# Mutating a minibinder against an SMI1/KNR4 family protein

The target is an SMI1/KNR4 family protein from Gammaproteobacteria.

Target sequence: MLKYSDLFENEVLNYLGDYLDFELSNLDKYTDWIKLTPSYHAEVIAGEGSGGFYVAYGEDETENKPILFISSEGQAGKLANNLSEFIAMIIEIPYWFDLLKFSGGGQLSEMRKAAHFMFSEFNEDYPDYEEAKAILKSKLVLPNISDPIGLLHSCMHNSDCTVLASDGLEYESLFNTSVSSDNNAWK

Starting binder sequence: RRSWLSGERREMTKKSRKIMLEDLSEAVASGDPEAAAYELFFLATIARDFYGMTLEEIAELIKEAA

In silico complex, binder last:
């Protein structure tokens, strides 16, 4: 079983940082303002380079808690049901955030169509990623995820908490990060 | 190196441009006008919002694909 401490092994940490903008240090900057609704316990487990961060929430051991992403732009959503599923998913689809952004408000078929462009762009940026992914998989005990895009969509569709902002408004869904809902953005 | 999470628009690579043109051509060639319109709007949205293309640039891209 994957342990949270496994992510801190130097080579693993470097690959996660280099390819996924995954940050396991300086997490204190995220911790004191988070209020979830429902009022689950929030444990910040990682950040990422654009100012978002990942929260394991609920009343279980870290590795068993579902994972919520909180963006710097006032969105949140459940990405995975536990830590090992989360790490496996982001390794398989490092562009998961853009898949949600270009989902047409949560349509799995649009996520799959968008993936071609994002996969192509990611491989242009990181032509060695398949090798790096194989190394990560050799160092970590991860589940085999046959349909990472489908799993991401299902977790987001079944998201059961969000952030309660200081003004009393709830953070929006990660499915709502694009202004291009189906037809309206072109009117 | 650029973030894969927001803020910055990306320049379309040669490979991505080829994928976009192929998908646009398939949409234009569809025998179902409703499906074609849907695919064209989706692809134009990717071009505008993911790649940062102007409407003029998108129109030229669609014309090339047709």
């Amino acid at each position: 079983m994957l342990k949270y401490s496994d992510l801190f092994e130097n080579e693993v940490l470097n690959y996660l940082g280099d390819y996924l903008d995954f940050e396991l240090s300086n997490l204190d900057k995220y911790t004191d303002w988070i209020k979830l609704t429902p009022s689950y316990h929030a444990e910040v487990i990682a950040g990422e380079g654009s100012g978002g961060f990942y929260v394991a929430y609920g009343e279980d051991e870290t590795e068993n808690k579902p994972i919520l992403f909180i963006s710097s732009e006032g969105q949140a959503g459940k990405l995975a049901n536990n830590l090992s599923e989360f790490i496996a998913m982001i390794i398989e689809i490092p562009y998961w955030f853009d898949l949600l952004k270009f989902s047409g408000g949560g349509q799995l078929s649009e996520m799959r169509k968008a993936a071609h462009f994002m996969f192509s762009e990611f491989n242009e940026d990181y032509p060695d990623y398949e090798e790096a992914k194989a190394i990560l998989k050799s160092k970590l005990v991860l589940p085999n995820i046959s349909d990472p895009i489908g799993l991401l969509h299902s977790c987001m569709h079944n998201s059961d908490c969000t952030v309660l902002a200081s003004d009393g408004l709830e953070y929006e869904s990660l499915f709502n990060t694009s202004v291009s809902s189906d037809n309206n953005a072109w009117k | 190196r650029r973030s894969w999470l927001s803020g910055e628009r990306r320049e379309m690579t040669k490979k991505s441009r080829k994928i976009m043109l192929e998908d646009l051509s398939e949409a234009v060639a569809s025998g179902d006008p409703e499906a074609a319109a849907y695919e064209l709007f989706f692809l134009a949205t990717i071009a505008r919002d993911f790649y940062g293309m102007t409407l003029e640039e998108i129109a030229e891209l669609i014309k090339e694909a047709a």

Every structure and effect described here comes from a computer model's assessment of the interface, not from measurement.

## Trial 1

What happens when the starting binder takes three mutations in its opening loop, R1N+L5Y+T13R?

Prediction: The combination is strongly disfavored by the calculation. Originally, binder R1 grazes target D21 and Y126, L5 rests on target F97, and T13 lies against target E124. The variant cannot be placed reliably, and no single mutation can be blamed. The starting design remains the current lead.

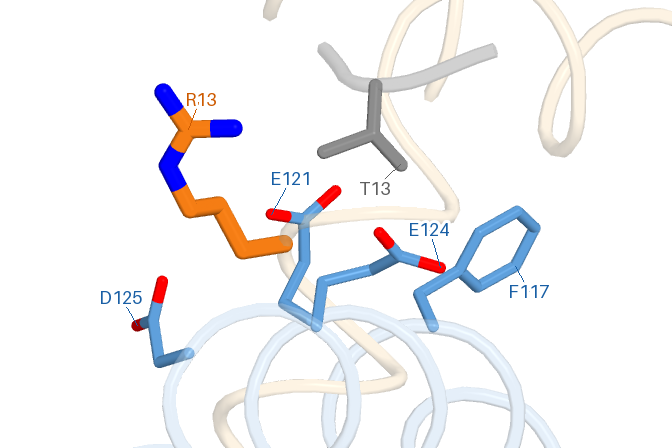
T13R is overlaid on the earlier pose, with the old side chain gray, the new one orange, and target F117, E121, E124 and D125 blue. In every panel, a dashed line is a polar contact in that particular model; the text follows the consensus of the predictions, so the two can differ.

## Trial 2

How does the binder respond to I19N, in its first helix?

Prediction: Predicted affinity decreases sharply. Binder I19 sits against the ring of target F117, and with asparagine no dependable pose emerges. A polar amide is probably a poor substitute for branched hydrocarbon beside this aromatic surface.

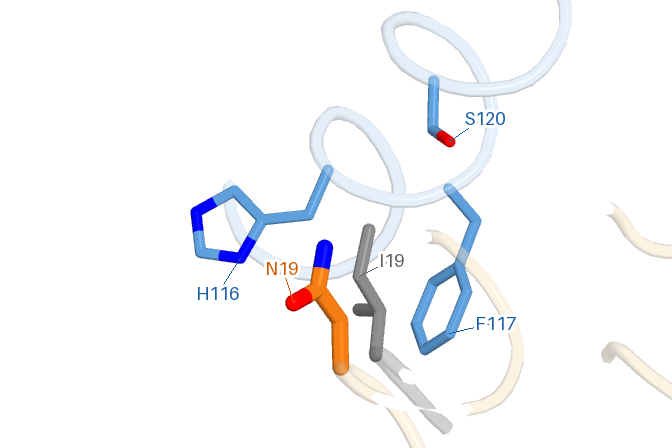
I19N is overlaid on the earlier pose beside target H116, F117 and S120.

## Trial 3

What follows from R1M+A29G+R48Y, in the binder's opening loop, first helix and second helix respectively?

Prediction: Expected affinity is about the same, and the mutations are not kept. Binder R1 gives up its faint contacts, R48's contact with target W186 disappears, and none of the new residues engages the target steadily. Binder T45 picks up target V179, perhaps offsetting the losses.

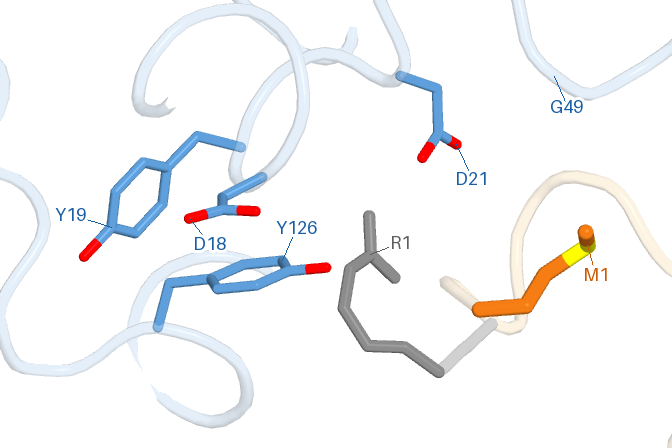
R1M appears with target D18, Y19, D21, G49 and Y126.

## Trial 4

What does S16R do in the binder's first helix?

Prediction: It is expected to reduce affinity greatly. Binder S16 hydrogen-bonds to target S120 and E121, while the arginine variant has no reliable placement. Arginine might seem a natural partner for glutamate, but this site probably needs a short side chain to make those bonds.

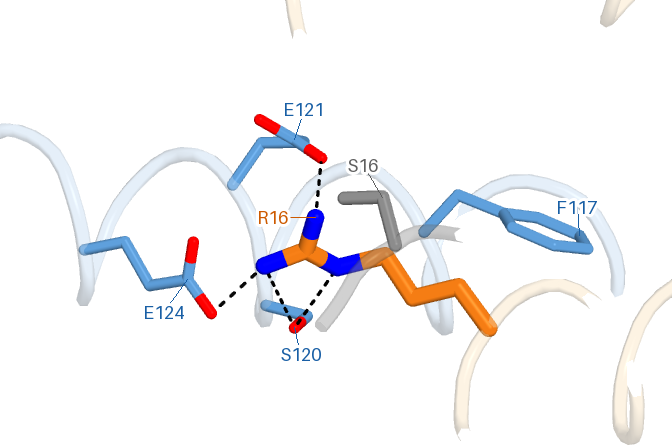
S16R is shown with target F117, S120, E121 and E124.

## Trial 5

Where does L43K, in the binder's second helix, take the design?

Prediction: The calculation disfavors it. Lysine still lies against target F117, as leucine does, but binder F41 loses contact with target W186. Keeping a contact need not preserve its quality: leucine probably covers the ring without the cost of partly burying a charge.

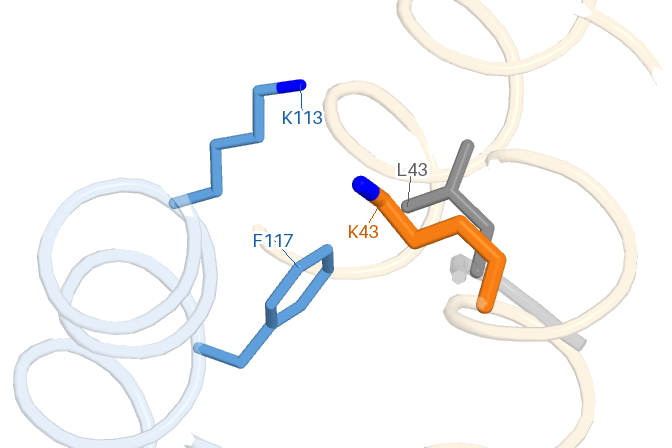
L43K is shown with target K113 and F117.

## Trial 6

What about R1M+K15E, which changes the binder's first residue and reverses a charge in its first helix?

Prediction: Predicted affinity increases, and this variant becomes the current lead. Binder M1 settles against target P94, a nonpolar pairing that replaces arginine's glancing contacts. Binder position 15 only brushes target S120 with either charge.

Elsewhere, binder I19 gains target H116, though binder Y38 loses its hydrogen bond to target E110, binder F42 leaves target K113, and binder E39 approaches the like-charged E110. The new nonpolar contact may help, but R1M brings no gain with its partners in trial 3, so neither mutation earns the credit alone.

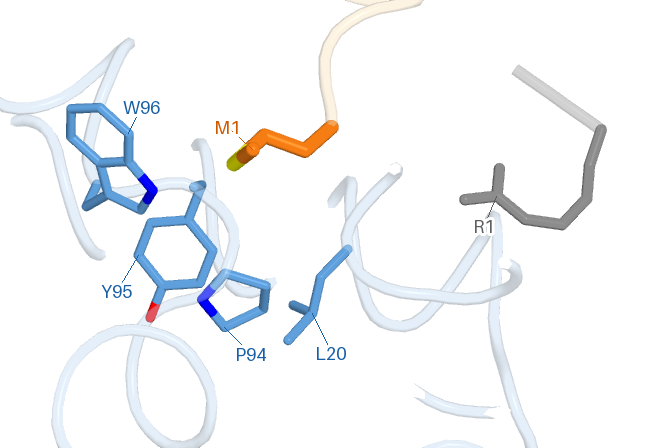
R1M appears with target L20, P94, Y95 and W96, the old binder overlaid on the new pose.

## Trial 7

How does the current lead fare with F42M+F50R in its second helix?

Prediction: The pair is heavily disfavored by the calculation. Binder F42 lies against target E110 and A114, and binder F50 against target F102, M118 and E121. Without both rings, no trustworthy pose is found. Lost aromatic packing is a plausible cause, though the two effects cannot be separated here.

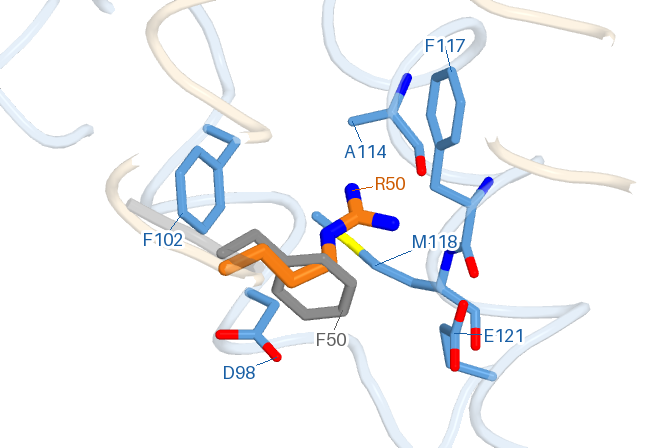
F50R is overlaid on the earlier pose among target D98, F102, A114, F117, M118 and E121.

## Trial 8

What comes of shrinking a residue in the binder's opening loop with W4V?

Prediction: Computed affinity hardly moves, so W4 stays. The tryptophan only skims target D98, and valine finds no lasting partner. The pose shifts and binder E39 moves away from target E110, without net benefit. The large ring appears to contribute little here.

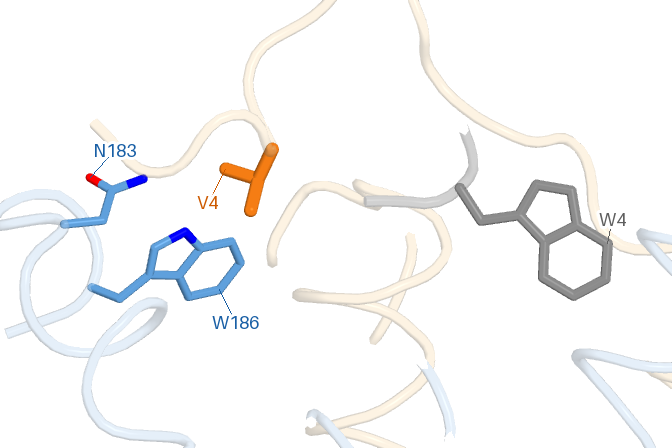
W4V appears with target N183 and W186, the old binder overlaid on the new pose.

## Trial 9

And what of R2S, in the same binder loop?

Prediction: The calculation is essentially indifferent, and R2 is retained. Arginine leans on target F97, whereas serine makes no persistent contact. That contact seems dispensable in this design, perhaps because holding a flexible loop in place costs about as much as it returns.

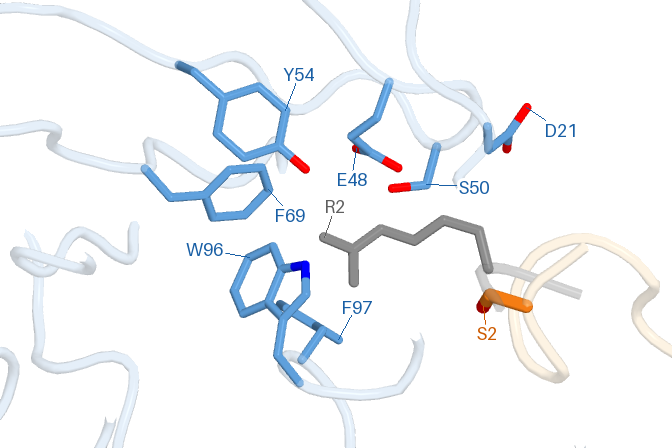
R2S is shown with target D21, E48, S50, Y54, F69, W96 and F97.

## Trial 10

What happens when F42Y adds a hydroxyl in the binder's second helix?

Prediction: The mutation is expected to reduce affinity. Phenylalanine contacts target E110 and A114. Tyrosine trades A114 for target K113 and V179 and hydrogen-bonds to the backbone of target F102 and E110, while binder Y38 regains its bond to E110. These added contacts do not explain the decline. One possibility is that stripping water from the hydroxyl costs more than its bonds repay.

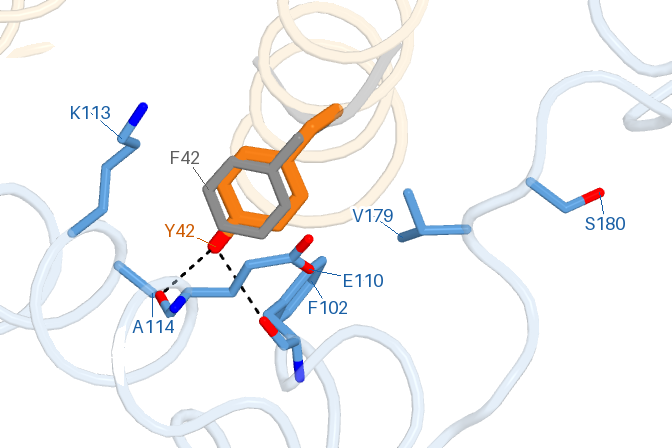
F42Y is shown with target F102, E110, K113, A114, V179 and S180.

## Trial 11

How does F50S, further along that binder helix, compare with the current lead?

Prediction: Predicted affinity decreases steeply. Binder F50 spans target F102, M118 and E121, and the serine variant has no convincing pose. A small polar side chain presumably cannot fill that largely nonpolar space. Losing this ring could also suffice to explain trial 7.

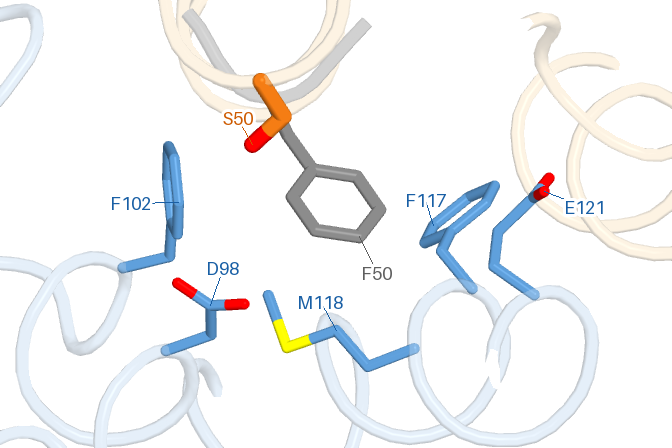
F50S is overlaid on the earlier pose among target D98, F102, F117, M118 and E121.

## Trial 12

What is the effect of E15S+F41V, in the binder's first and second helices?

Prediction: Expected affinity holds roughly level, and the pair is not adopted. Binder S15 turns a marginal contact with target S120 into a hydrogen bond, while binder V41 keeps target W186 but loses target S180. Binder Y38 and F42 recover the interactions lost in trial 6, and binder E39 leaves target E110. The changes may cancel, or each may matter little.

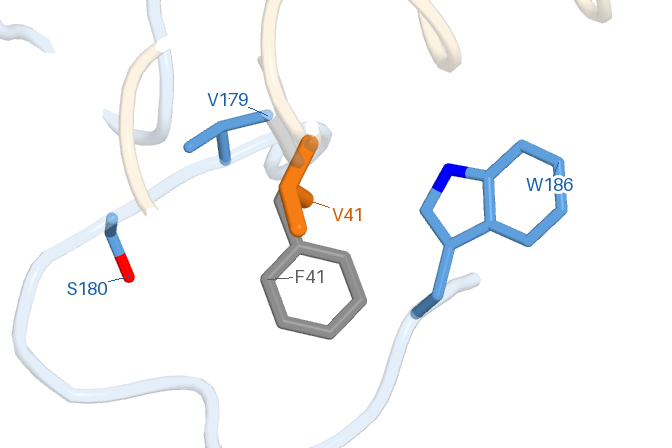
F41V is shown with target V179, S180 and W186.

## Trial 13

What do we get from L5R+M12Y+Y51W, two mutations in the binder's opening loop and one in its second helix?

Prediction: The calculation strongly disfavors the set, and gives it no reliable pose. In the current lead, L5 has no stable partner and M12 merely grazes target E121. Binder Y51, however, presses against target F117 and E121 and hydrogen-bonds to the latter. The bulkier tryptophan, which lacks the hydroxyl, is the natural suspect, but it is not tested alone.

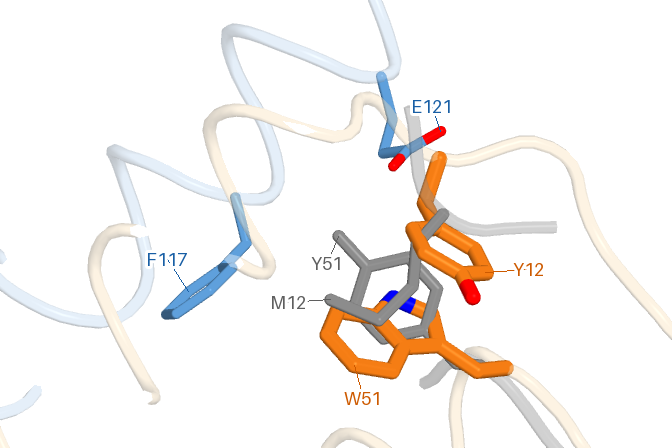
Y51W and M12Y are overlaid on the earlier pose beside target F117 and E121.

## Trial 14

How does R10K+D23R+F42R play out across the binder's opening loop and first two helices?

Prediction: A large decrease in affinity is predicted. Beforehand, binder R10 rests against target E121, D23 brushes target F117, and F42 meets target E110 and A114. Afterward, the binder's placement is uncertain. New arginines near target K113 could be repelled, and a packing ring is lost, but the cause remains unresolved.

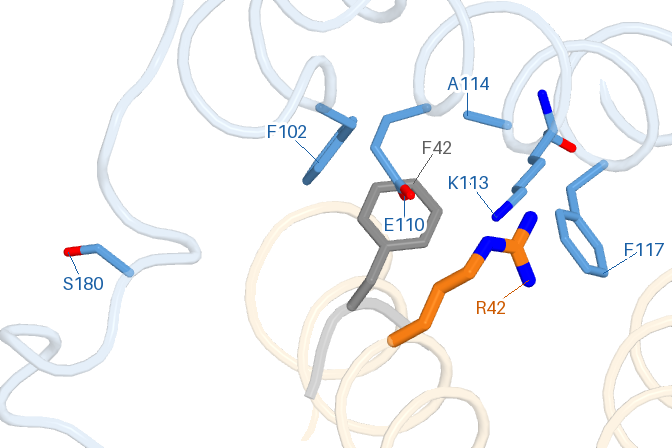
F42R is shown with target F102, E110, K113, A114, F117 and S180.

## Trial 15

What happens when D23F replaces an acid with a ring in the binder's first helix?

Prediction: The mutation is expected to enhance affinity, and it joins the current lead. Where aspartate scarcely reaches target F117, phenylalanine nestles against target K113, H116 and F117. It probably suits the two rings and the hydrocarbon stem of lysine better than a carboxylate does.

Farther away, binder M1 gains a backbone hydrogen bond with target L20, binder S3 meets target F97 and bonds to target D98, and binder I46 loses target F102.

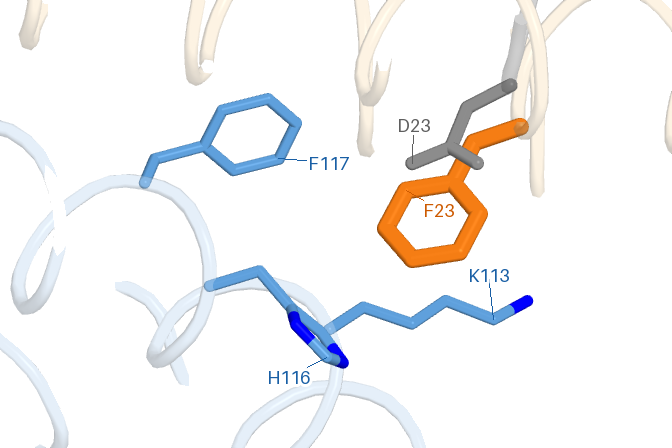
D23F is shown with target K113, H116 and F117.

## Trial 16

What results from E11D+I19T+M53Y, which alters two binder loops and the first helix?

Prediction: The trio is favored by the calculation and gives the new current lead. Local contacts offer little explanation: binder D11 still only grazes target E121, T19 retains target H116 and F117, and position 53 still has no steady partner. Threonine keeps isoleucine's branching and a methyl group, which may be why it is accommodated where asparagine is not.

Elsewhere, binder R2 gains a salt bridge to target D125 and binder T45 meets target F102, while binder S3 loses its recent contacts and binder W4 leaves target E121. The gain cannot be assigned to one mutation.

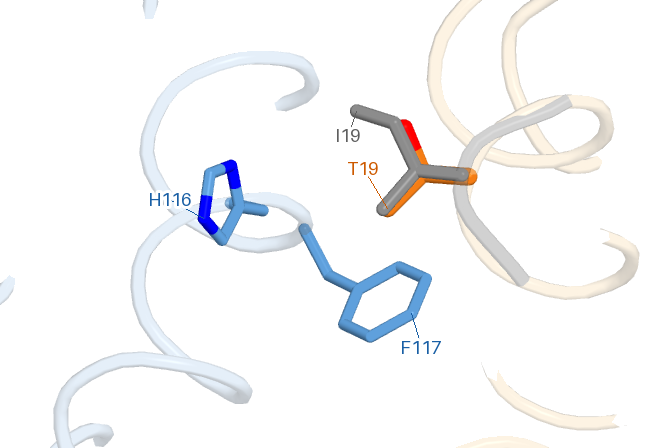
I19T is shown with target H116 and F117.

## Trial 17

How does the design respond to F42G, in the binder's second helix?

Prediction: Modelled affinity decreases. Binder F42 now covers target F102, G104 and E110, while glycine retains only a trace of contact with E110. Removing the ring likely leaves a gap, and glycine may also loosen the helix.

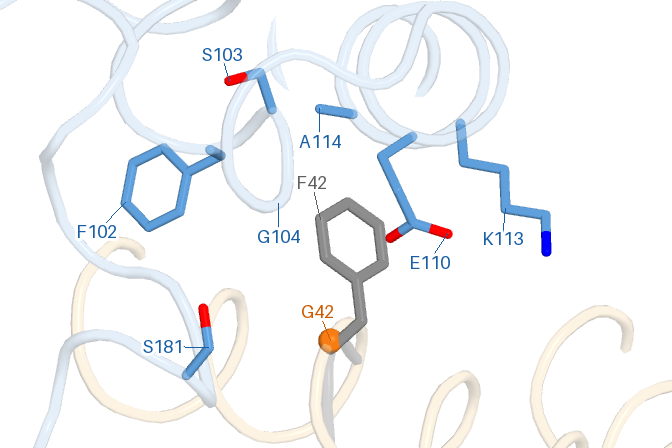
F42G is shown with target F102, S103, G104, E110, K113, A114 and S181.

## Trial 18

What follows when S16W+I46Y puts rings into the binder's first and second helices?

Prediction: The pair is expected to reduce affinity severely, and no credible pose remains. Tryptophan removes the serine that bonds to target S120 and E121, while tyrosine replaces an isoleucine fitted among target F102, A114 and F117. Crowding at position 16 would agree with trial 4, but either mutation could be responsible.

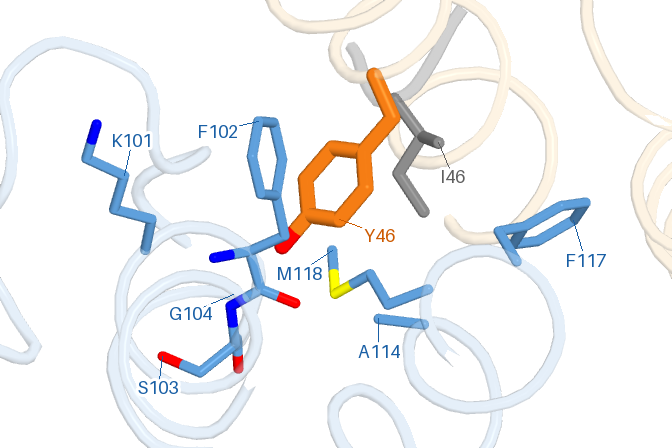
I46Y is overlaid on the earlier pose among target K101, F102, S103, G104, A114, F117 and M118.

## What this target wants from a binder

The best design is the lead from trial 16, carrying R1M+E11D+K15E+I19T+D23F+M53Y. The calculation strongly favors it over the start and models its interface with confidence.

Final binder sequence: MRSWLSGERRDMTKESRKTMLEFLSEAVASGDPEAAAYELFFLATIARDFYGYTLEEIAELIKEAA

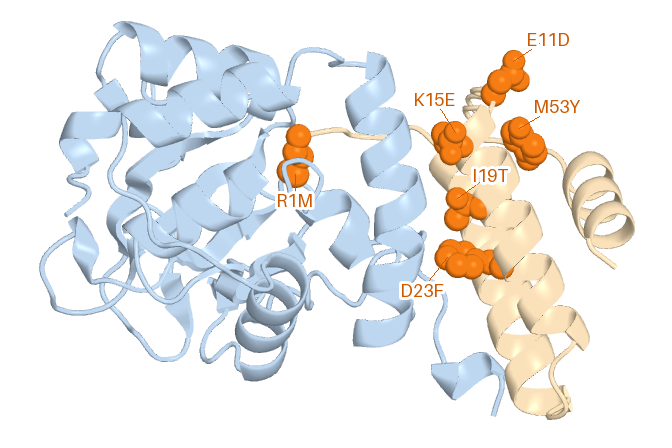
The final complex shows the target in pale blue and the binder in pale orange, with side chains that differ from the start as orange spheres.

The predictions favor nonpolar cover around target F117 and F102. Binder T19, M20, F23, L43, I46 and Y51 surround the former, while binder F42, T45, I46, D49 and F50 meet the latter. Single mutations support phenylalanine at binder positions 23, 42 and 50, and leucine at 43. At position 19, branched isoleucine and threonine both appear suitable.

Beside this patch, the favored design keeps a small binder S16 bonded to target S120 and E121. Binder Y51 also bonds to E121, binder R2 and R10 form salt bridges with target D125, and binder M1 lies against target E48, W96 and F97, though their individual value is less certain.

The predictions argue against arginine at binder position 16, asparagine at 19, lysine at 43, tyrosine or glycine at 42, and serine at 50. Overall, they favor extending nonpolar contact with the target's aromatic patch while avoiding new charges or gaps within it.